An exposed phenylalanine, lying on a strand among hydrophobic and basic side chains, marked the binding site on the target, a secretion system C-terminal sorting domain-containing protein from Bacteroidota. The binder was an antibody Fv. Nothing was tested at the bench, and every structure and binding effect was a computed prediction.

Target sequence: MDCPPAPKPFTDKCIQMHIESLQPMLVEDSSHLTVLDCTTGRLVLKVLDIQGRVAKTVVTSMEEGNQRIALNMSDLRSGVYVLNAFFRDSFIKSFRFTKQ

Starting Fv: VH: EVQLQESGPSLVKPSQTLSLTCSVTGDSIEKMIWSWIRKFPGNKLEYMGYISEDGTTYYHPSLKSRISITRDTSKNQYYLQLNSVTTEDTATYYCASHLTAVWGAGTTVTVSS VL: DIVLTQSPATLSVTPGDSVSLSCRASQSVNYLLHWYQQKSHESPRLLIKYVDILESGIPSRFSGSGSGTDFTLSINSVETEDFGMYFCQQANFESSTFGGGTKLEIK

The two are predicted to dock like this:
Amino acid sequence: MDCPPAPKPFTDKCIQMHIESLQPMLVEDSSHLTVLDCTTGRLVLKVLDIQGRVAKTVVTSMEEGNQRIALNMSDLRSGVYVLNAFFRDSFIKSFRFTKQ
Amino acid sequence: EVQLQESGPSLVKPSQTLSLTCSVTGDSIEKMIWSWIRKFPGNKLEYMGYISEDGTTYYHPSLKSRISITRDTSKNQYYLQLNSVTTEDTATYYCASHLTAVWGAGTTVTVSS
Amino acid sequence: DIVLTQSPATLSVTPGDSVSLSCRASQSVNYLLHWYQQKSHESPRLLIKYVDILESGIPSRFSGSGSGTDFTLSINSVETEDFGMYFCQQANFESSTFGGGTKLEIK
Repeated sequence: MDCPPAPKPFTDKCIQMHIESLQPMLVEDSSHLTVLDCTTGRLVLKVLDIQGRVAKTVVTSMEEGNQRIALNMSDLRSGVYVLNAFFRDSFIKSFRFTKQ
Repeated sequence: EVQLQESGPSLVKPSQTLSLTCSVTGDSIEKMIWSWIRKFPGNKLEYMGYISEDGTTYYHPSLKSRISITRDTSKNQYYLQLNSVTTEDTATYYCASHLTAVWGAGTTVTVSS
Repeated sequence: DIVLTQSPATLSVTPGDSVSLSCRASQSVNYLLHWYQQKSHESPRLLIKYVDILESGIPSRFSGSGSGTDFTLSINSVETEDFGMYFCQQANFESSTFGGGTKLEIK
């Protein structure tokens, strides 16, 4: 169920979209985030290294429906990272990946 | 090397506001996500919330009506406010980096008349 | 909230034994599972991050494994300094929670 935008005093957990996958998870230069059943809105991806530093932030505007978002990871040093996804300021999901 | 140190009162009366400071050395607080965690008598740990590198915050739902986490980047400090405390808020409070091993030494706060 | 259930609550062993501590999540936690040791009167100490990555300075007798909802901390040949409390944490941005802990004590 899509959340109506008007009555803001109740929970903000009414989000139908899913982030299906981040692939590949062994990353040379790029990976792709597969998103299903999205509505319009702001998607923020925060990529943290294993020290907890924010290594990069990707901000994009989402369209309705299913989308596959290309992510350029060529600027990351080799290592383990966690990509954290926020949609309309709500946390959705995290993915661990390794940059080769 | 990043180090964290909590400071603030050790005794707070019921219904008052608990205010704690975390001082961070060895890195800029603008590079990481910073958390408050507390440990109750009986060894139960509770994650309270965080402040992101860009200043946005998240609060555990059970505390959302009473908690505020803020920062002062010029002092390299971040802060916890917990309003309307009760004796159930008696705990050891830790500041910590969100996804790393760095924890402060902890500060014990007793809420008592 | 994601509930983390640690078992056993107490584990009594002789130094030299190898042990496994369980952490079970009420729903998938996507590799954001960390393990901590806490000895009396000390701050928690990170042992394993992201399921299976050993933190720098932690002895190699510690290891982590698991996926989805079932996770294990293993200690190969327990040493006397290893006795204390062990906690798992899931570190999702909106729902980070800790398990109730496992006490590792001398038999």

Numbering is sequential along each chain rather than by an antibody scheme. Antibody residues are marked heavy or light, and all others belong to the target.

In the starting model, light Asn92, Phe93 and Glu94 of CDR-L3 gathered around that phenylalanine, Phe91. CDR-L2 covered Ile50, Val80 and Val82. Acidic residues met the target's basic ones: heavy Asp27 paired with Arg53, heavy Glu53 and Asp54 with Lys46, and light Asp52 with Arg96.

The first candidate combined heavy Ile33Val/Thr100Gly with light Asn30Asp. Heavy Ile33 had rested against Leu48 and Val54, and heavy Thr100 against Gln51, while light Asn30 grazed Lys93 and Ser94. On a quick modelling pass, the set seemed to hurt binding. The Fv could not be placed reliably, so no single mutation could be blamed, although trimming two side chains may have cost packing.

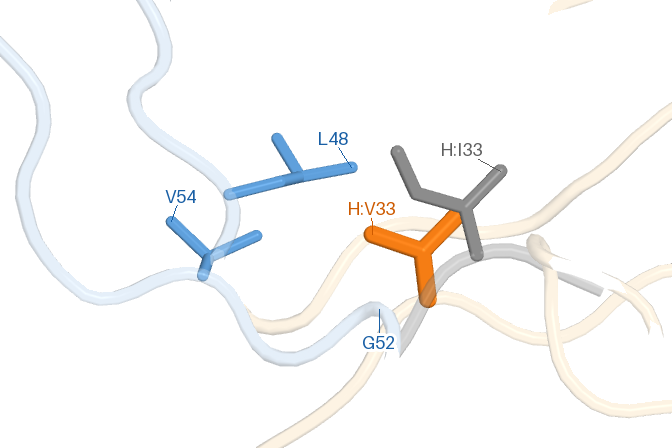
Heavy Ile33Val beside Leu48, Gly52 and Val54, with the old side chain gray, the new one orange and target residues blue. In every panel, a dashed line is a polar contact in that particular model; the discussion ignores those that don't recur across predictions.

Light Glu94Asn replaced a CDR-L3 glutamate that formed a salt bridge with Lys13, lay against Phe91 and hydrogen-bonded to its backbone. The predicted consequence was strengthened binding, and this became the working design. Asparagine gave up the salt bridge but kept both interactions with Phe91, suggesting that a shorter, neutral side chain made the backbone bond more comfortably.

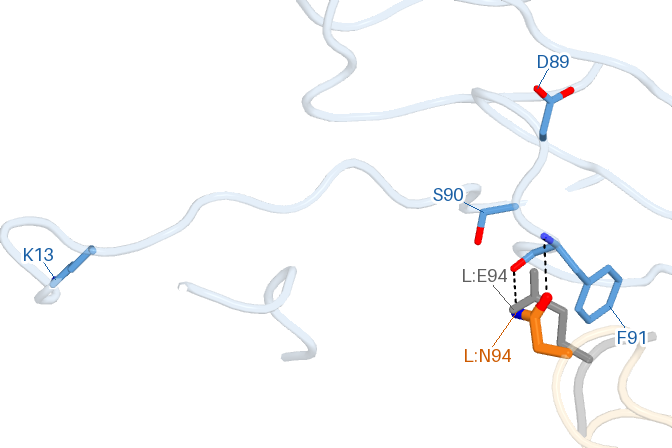
Light Glu94Asn with target Lys13, Asp89, Ser90 and Phe91.

Light Phe93Tyr added a hydroxyl to the neighbouring ring, which sat against Asn84, Phe86 and Phe91. The modelled hold on the target became looser. Tyrosine only brushed Phe91, and light Asn94 lost its backbone bond, despite new packing elsewhere against Leu48, Val80 and Val82. In this setting the hydroxyl apparently displaced the loop.

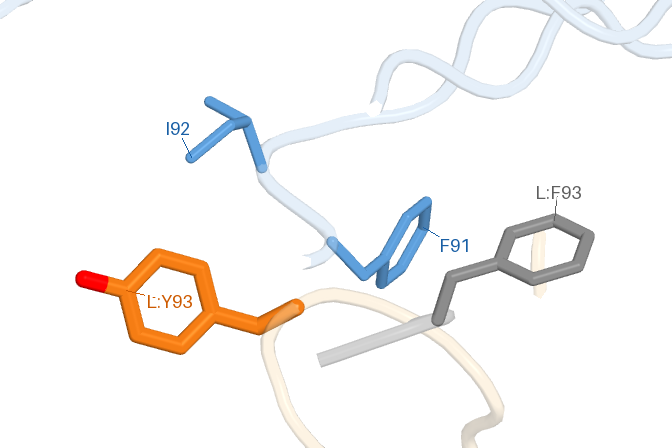
Light Phe93Tyr near target Phe91 and Ile92, with the old binder laid onto the new pose.

Light Asn92Val altered another CDR-L3 residue in contact with Phe91. At first look, the prediction was for poorer binding. Valine still reached Phe91, but light Phe93 no longer did, and the backbone bond from light Asn94 disappeared. A β-branched residue may have distorted the loop that positioned both neighbours.

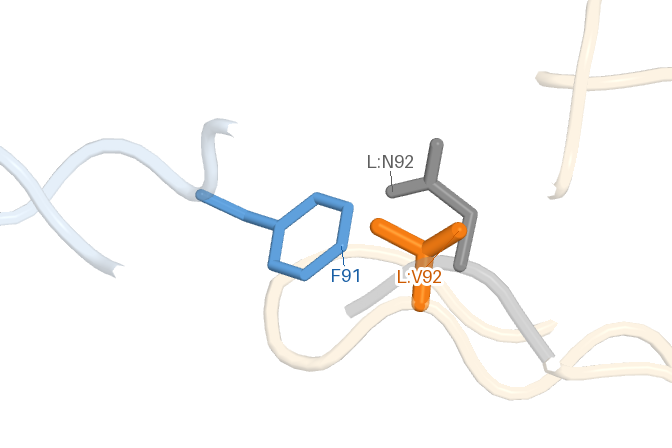
Light Asn92Val beside target Phe91.

In light Asn30Gln/Leu32Arg/Phe93Met, the outgoing asparagine had been bonded to the Ser94 backbone, the leucine had touched Phe91, and the phenylalanine had covered Asn84, Phe86 and Phe91. The computed consequence was greatly weakened binding. No dependable complex emerged. Placing arginine near a basic surface and removing an aromatic ring were both plausible causes.

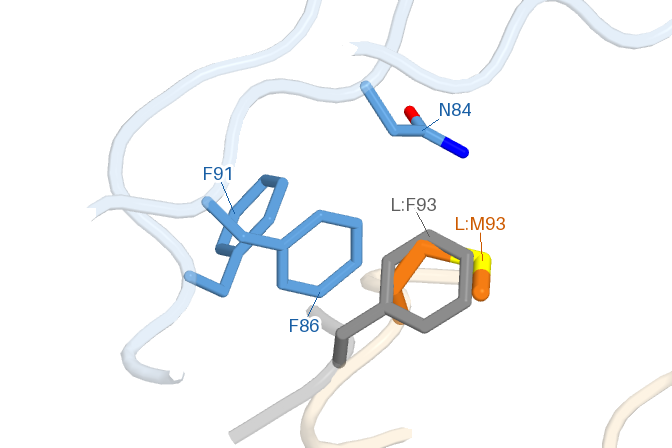
Light Phe93Met with target Asn84, Phe86 and Phe91.

Heavy Leu99Thr put a smaller, polar residue into CDR-H3, where leucine had just skimmed Gly52. The expected effect was a looser hold. Threonine made similarly faint contact with Ile50 and Gly52, so the contacts did not explain the loss.

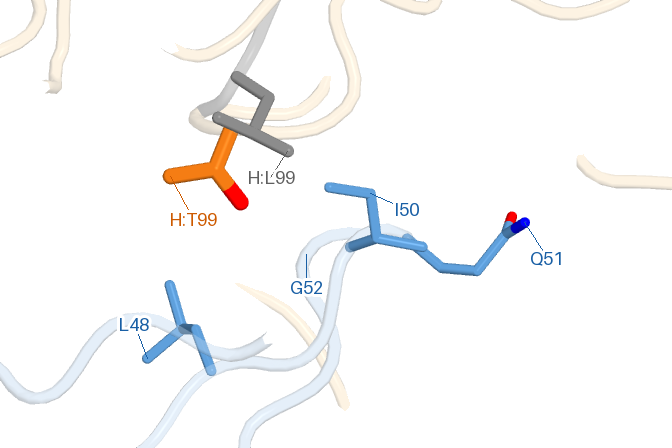
Heavy Leu99Thr among target Leu48, Ile50, Gln51 and Gly52.

Light Asn94Met exchanged the amide bonded to the Phe91 backbone for a flexible, nonpolar side chain. A quick reading of the model suggested that it hurt binding. Methionine lay against Phe86 and Phe91, and light Ile53 reached Val80, but the hydrogen bond was gone, as was the packing of heavy Glu53 against Lys46. Extra hydrophobic contact apparently did not repay these losses.

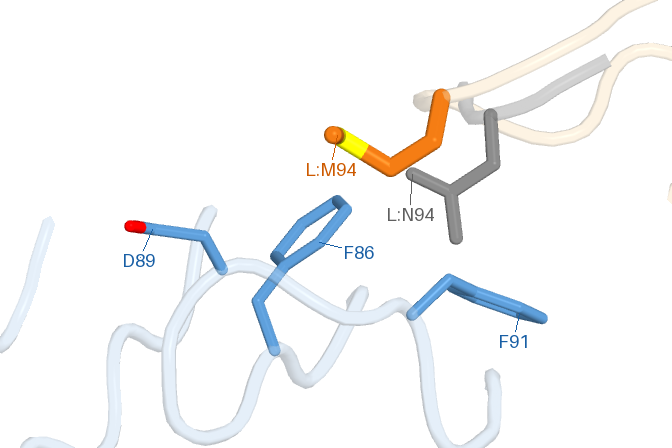
Light Asn94Met near target Phe86, Asp89 and Phe91, with the old binder superimposed on the new pose.

Heavy Asp27Tyr/Glu53Gln came together with light Lys49Tyr. The two acids had formed salt bridges with Arg53 and Lys46, respectively, while the framework lysine touched Ile50 and bonded to its backbone. Severely weakened binding was the predicted result. The binding geometry was uncertain, but removing two negative charges opposite basic residues probably contributed.

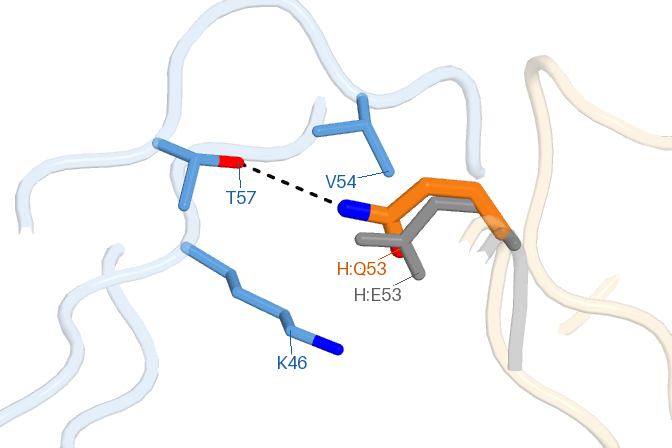
Heavy Glu53Gln with target Lys46, Val54 and Thr57.

Light Asn30Asp was then tried alone, at the CDR-L1 position that hydrogen-bonded to the Ser94 backbone. The computed hold was tighter, and the mutation joined light Glu94Asn in the working design. Aspartate lost the bond and only grazed Lys93 and Ser94, so direct contacts did not account for the gain. Longer-range attraction to the basic surface might have. The result also pointed to the heavy-chain mutations as the likelier problem in the first candidate.

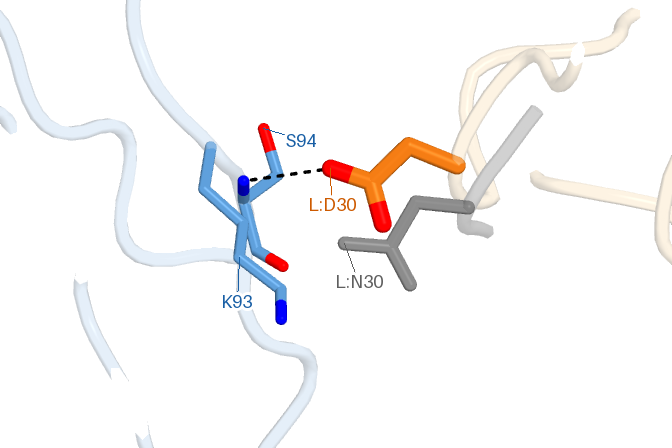
Light Asn30Asp beside target Lys93 and Ser94.

The next candidate joined heavy Asp54Leu to light Leu32Trp/Ile53Leu. Heavy Asp54 had paired with Lys46, light Leu32 had contacted Phe91 and Ser94, and light Ile53 had leaned on Ile50 and Arg96. A pass through the model indicated much poorer binding. With no trustworthy placement to inspect, the missing charge and the bulky tryptophan remained only suspects.

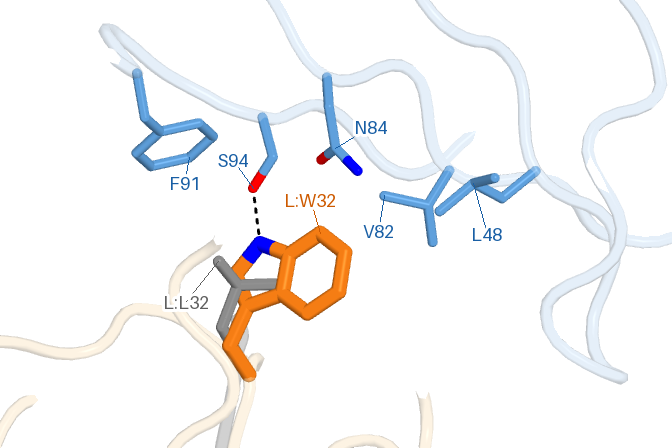
Light Leu32Trp amid target Leu48, Val82, Asn84, Phe91 and Ser94.

Heavy Met32Lys/Tyr50Asn was combined with light Leu32Phe. The methionine had lain along Gly52 and Arg53, the tyrosine had brushed Phe86, and the leucine had met Phe91 and Ser94. The modelled consequence was sharply weakened binding. The Fv found no convincing orientation. Lysine may have been repelled by Arg53, or the new ring may have crowded the interface.

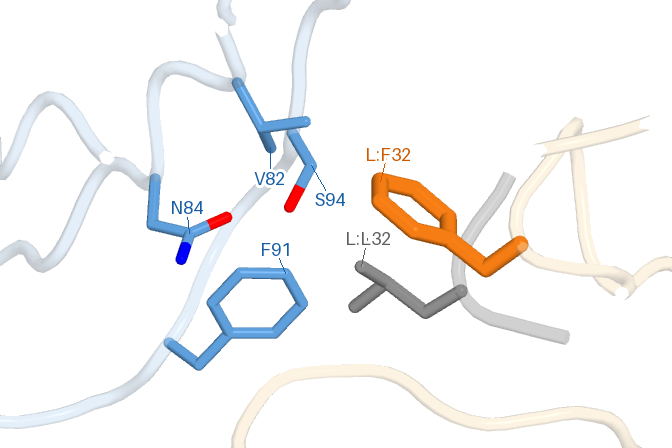
Light Leu32Phe with target Val82, Asn84, Phe91 and Ser94.

Heavy Asp27Glu/Ser52Ala with light Asn94Thr changed, in order, the partner of Arg53, a serine at the edge of Lys46, and the amide bonded to Phe91. The predicted grip loosened. Glutamate kept the salt bridge, alanine stayed marginal, and heavy Ile33 gained contact with Val54. Threonine touched Phe91 without bonding to its backbone, the likeliest cost, though it was not tested alone.

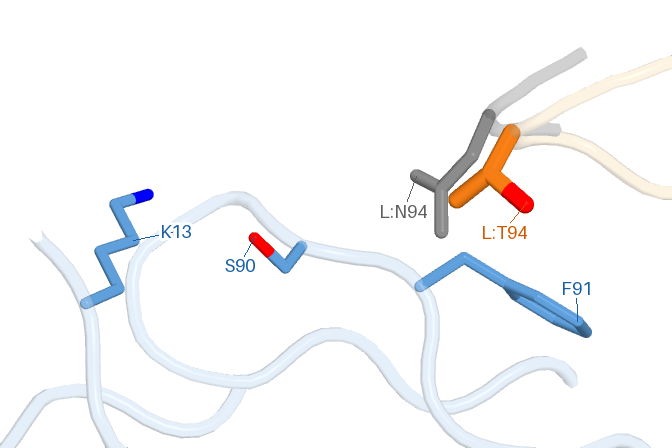
Light Asn94Thr near target Lys13, Ser90 and Phe91.

Heavy Leu99Gln replaced the CDR-H3 leucine, now in glancing contact with Ile50, Gln51 and Gly52. On a quick computed assessment, binding seemed to suffer. Glutamine skimmed Leu48 and Asn84 instead. Packing against Val54 and Val80 appeared elsewhere, but light Leu32 left Phe91. Taken with the threonine result, this hinted that the position preferred a nonpolar residue.

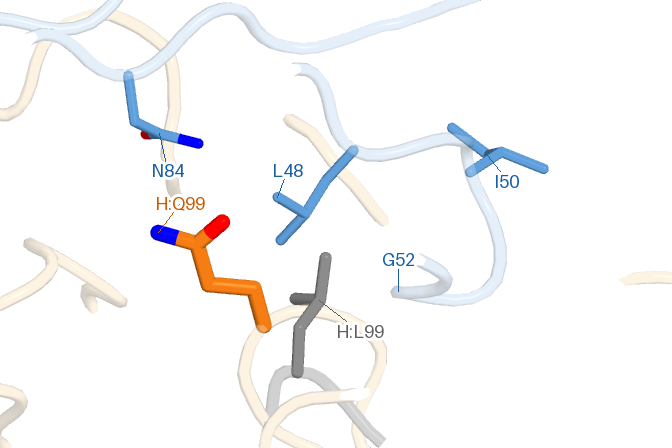
Heavy Leu99Gln among target Leu48, Ile50, Gly52 and Asn84.

Light Ile53Val shortened the CDR-L2 side chain that spanned Ile50 and Arg96. The expected consequence was weakened binding. Valine retained only Ile50, and heavy Glu53 lost its packing against Lys46, although the heavy chain gained contacts with Val54 and Gln51. The extra carbon of isoleucine probably supplied the reach to Arg96.

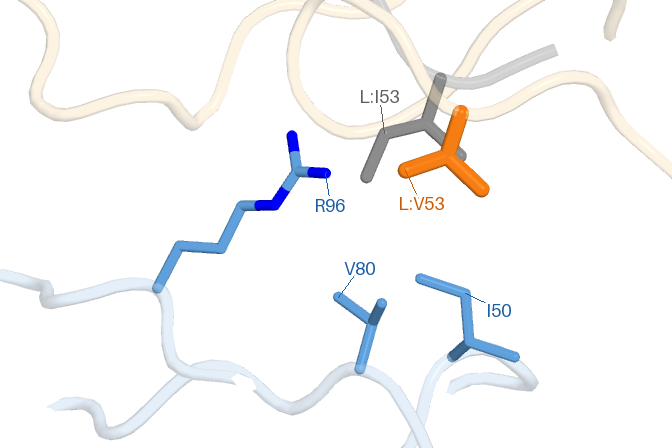
Light Ile53Val with target Ile50, Val80 and Arg96.

Heavy Glu53Asp was tried with light Tyr31Phe/Phe93Tyr. Heavy Glu53 had paired with Lys46 and touched Val54, light Tyr31 had scarcely reached Ser94, and light Phe93 had covered Asn84, Phe86 and Phe91. The modelled hold tightened, and all three mutations entered the working design.

Heavy Asp53 kept the salt bridge and the Val54 contact. Light Phe31 now nestled against Val82, Ser94, Phe95 and Arg96, as though shedding the hydroxyl had let the ring settle onto the strands. Light Tyr93 preserved the ring's packing and added a hydrogen bond to Asn84. Since that same mutation had been unfavorable alone, its effect seemed to depend on its surroundings, and no one mutation could be given the credit.

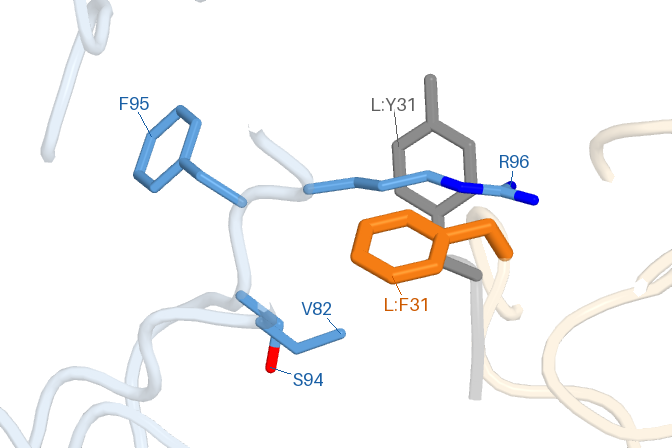
Light Tyr31Phe with target Val82, Ser94, Phe95 and Arg96.

Light Asp30Tyr/Leu32Tyr/Tyr93Trp enlarged the aspartate bordering Lys93 and Ser94, the leucine against Phe91 and Ser94, and the tyrosine bonded to Asn84. A first look at the prediction showed far poorer binding. Light Tyr30 found no lasting contact, and light Tyr32 bonded to the Ser94 backbone but left Phe91. Light Trp93 kept its predecessor's contacts and added Leu48. These contacts hardly explained so large a loss, though the missing charge or added bulk may have mattered.

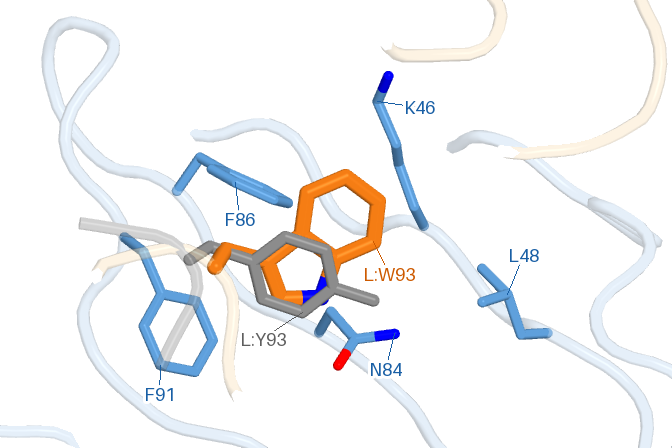
Light Tyr93Trp amid target Lys46, Leu48, Asn84, Phe86 and Phe91.

Light Asn94Ser placed a smaller polar group where asparagine touched Phe91 and bonded to its backbone. The computed result was weakened binding. Serine made only slight contact with Phe91, and light Tyr93 lost its bond to Asn84. Serine was probably too short to anchor the loop.

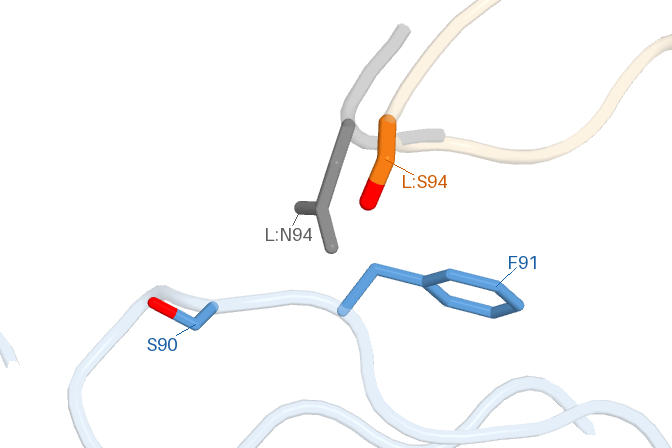
Light Asn94Ser beside target Ser90 and Phe91.

Light Asn94Leu replaced the same Phe91-bonded amide with a hydrocarbon of similar shape. The predicted hold became much looser. Leucine still lay against Phe91, but the backbone bond was lost, along with the bond from light Tyr93 to Asn84. The comparison suggested that shape could not stand in for the amide's hydrogen bonding.

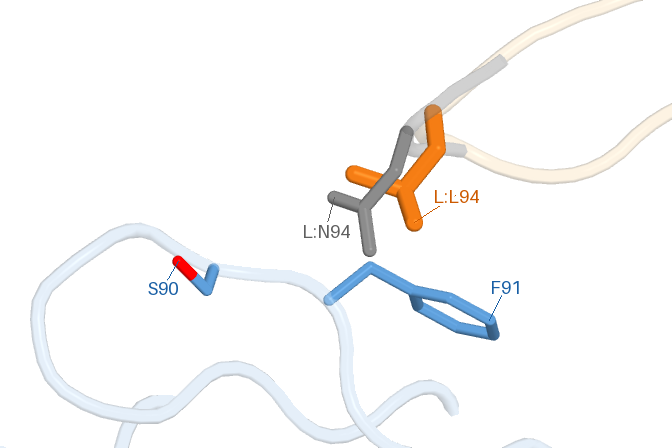
Light Asn94Leu beside target Ser90 and Phe91.

The best design overall carried heavy Glu53Asp and light Asn30Asp/Tyr31Phe/Phe93Tyr/Glu94Asn. It was predicted to bind far better than the starting Fv, and its interface was modelled with confidence.

Final Fv: VH: EVQLQESGPSLVKPSQTLSLTCSVTGDSIEKMIWSWIRKFPGNKLEYMGYISDDGTTYYHPSLKSRISITRDTSKNQYYLQLNSVTTEDTATYYCASHLTAVWGAGTTVTVSS VL: DIVLTQSPATLSVTPGDSVSLSCRASQSVDFLLHWYQQKSHESPRLLIKYVDILESGIPSRFSGSGSGTDFTLSINSVETEDFGMYFCQQANYNSSTFGGGTKLEIK

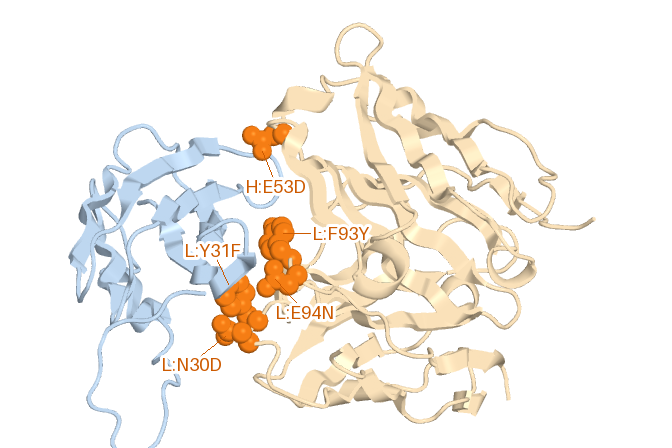
The whole final complex, with the target pale blue, the binder pale orange and side chains that differ from the start as orange spheres.

Against this target, the predictions favored a CDR-L3 fitted closely around Phe91, with asparagine at light 92, an aromatic ring at light 93 and asparagine at light 94. Every replacement of light Asn94 lost the backbone hydrogen bond and fared worse. Tyrosine at light 93 was favored only alongside light Phe31 and heavy Asp53, in a design already carrying light Asp30. Nonpolar side chains suited the adjoining surface: phenylalanine at light 31, leucine at light 32, isoleucine at light 53 and leucine at heavy 99. Light Lys49 and Tyr50 covered Ile50, while heavy Lys31 and Met32 held the loop from Gly52 to Val54.

The predictions also favored acids facing the basic residues, with aspartate at heavy 27 for Arg53, heavy 53 and 54 for Lys46, light 52 for Arg96, and light 30 near Lys93. They argued against valine at light 53 or 92 and polar residues at heavy 99. Removing those acids or enlarging light Leu32 also looked best avoided, although that evidence came only from candidates with several mutations at once.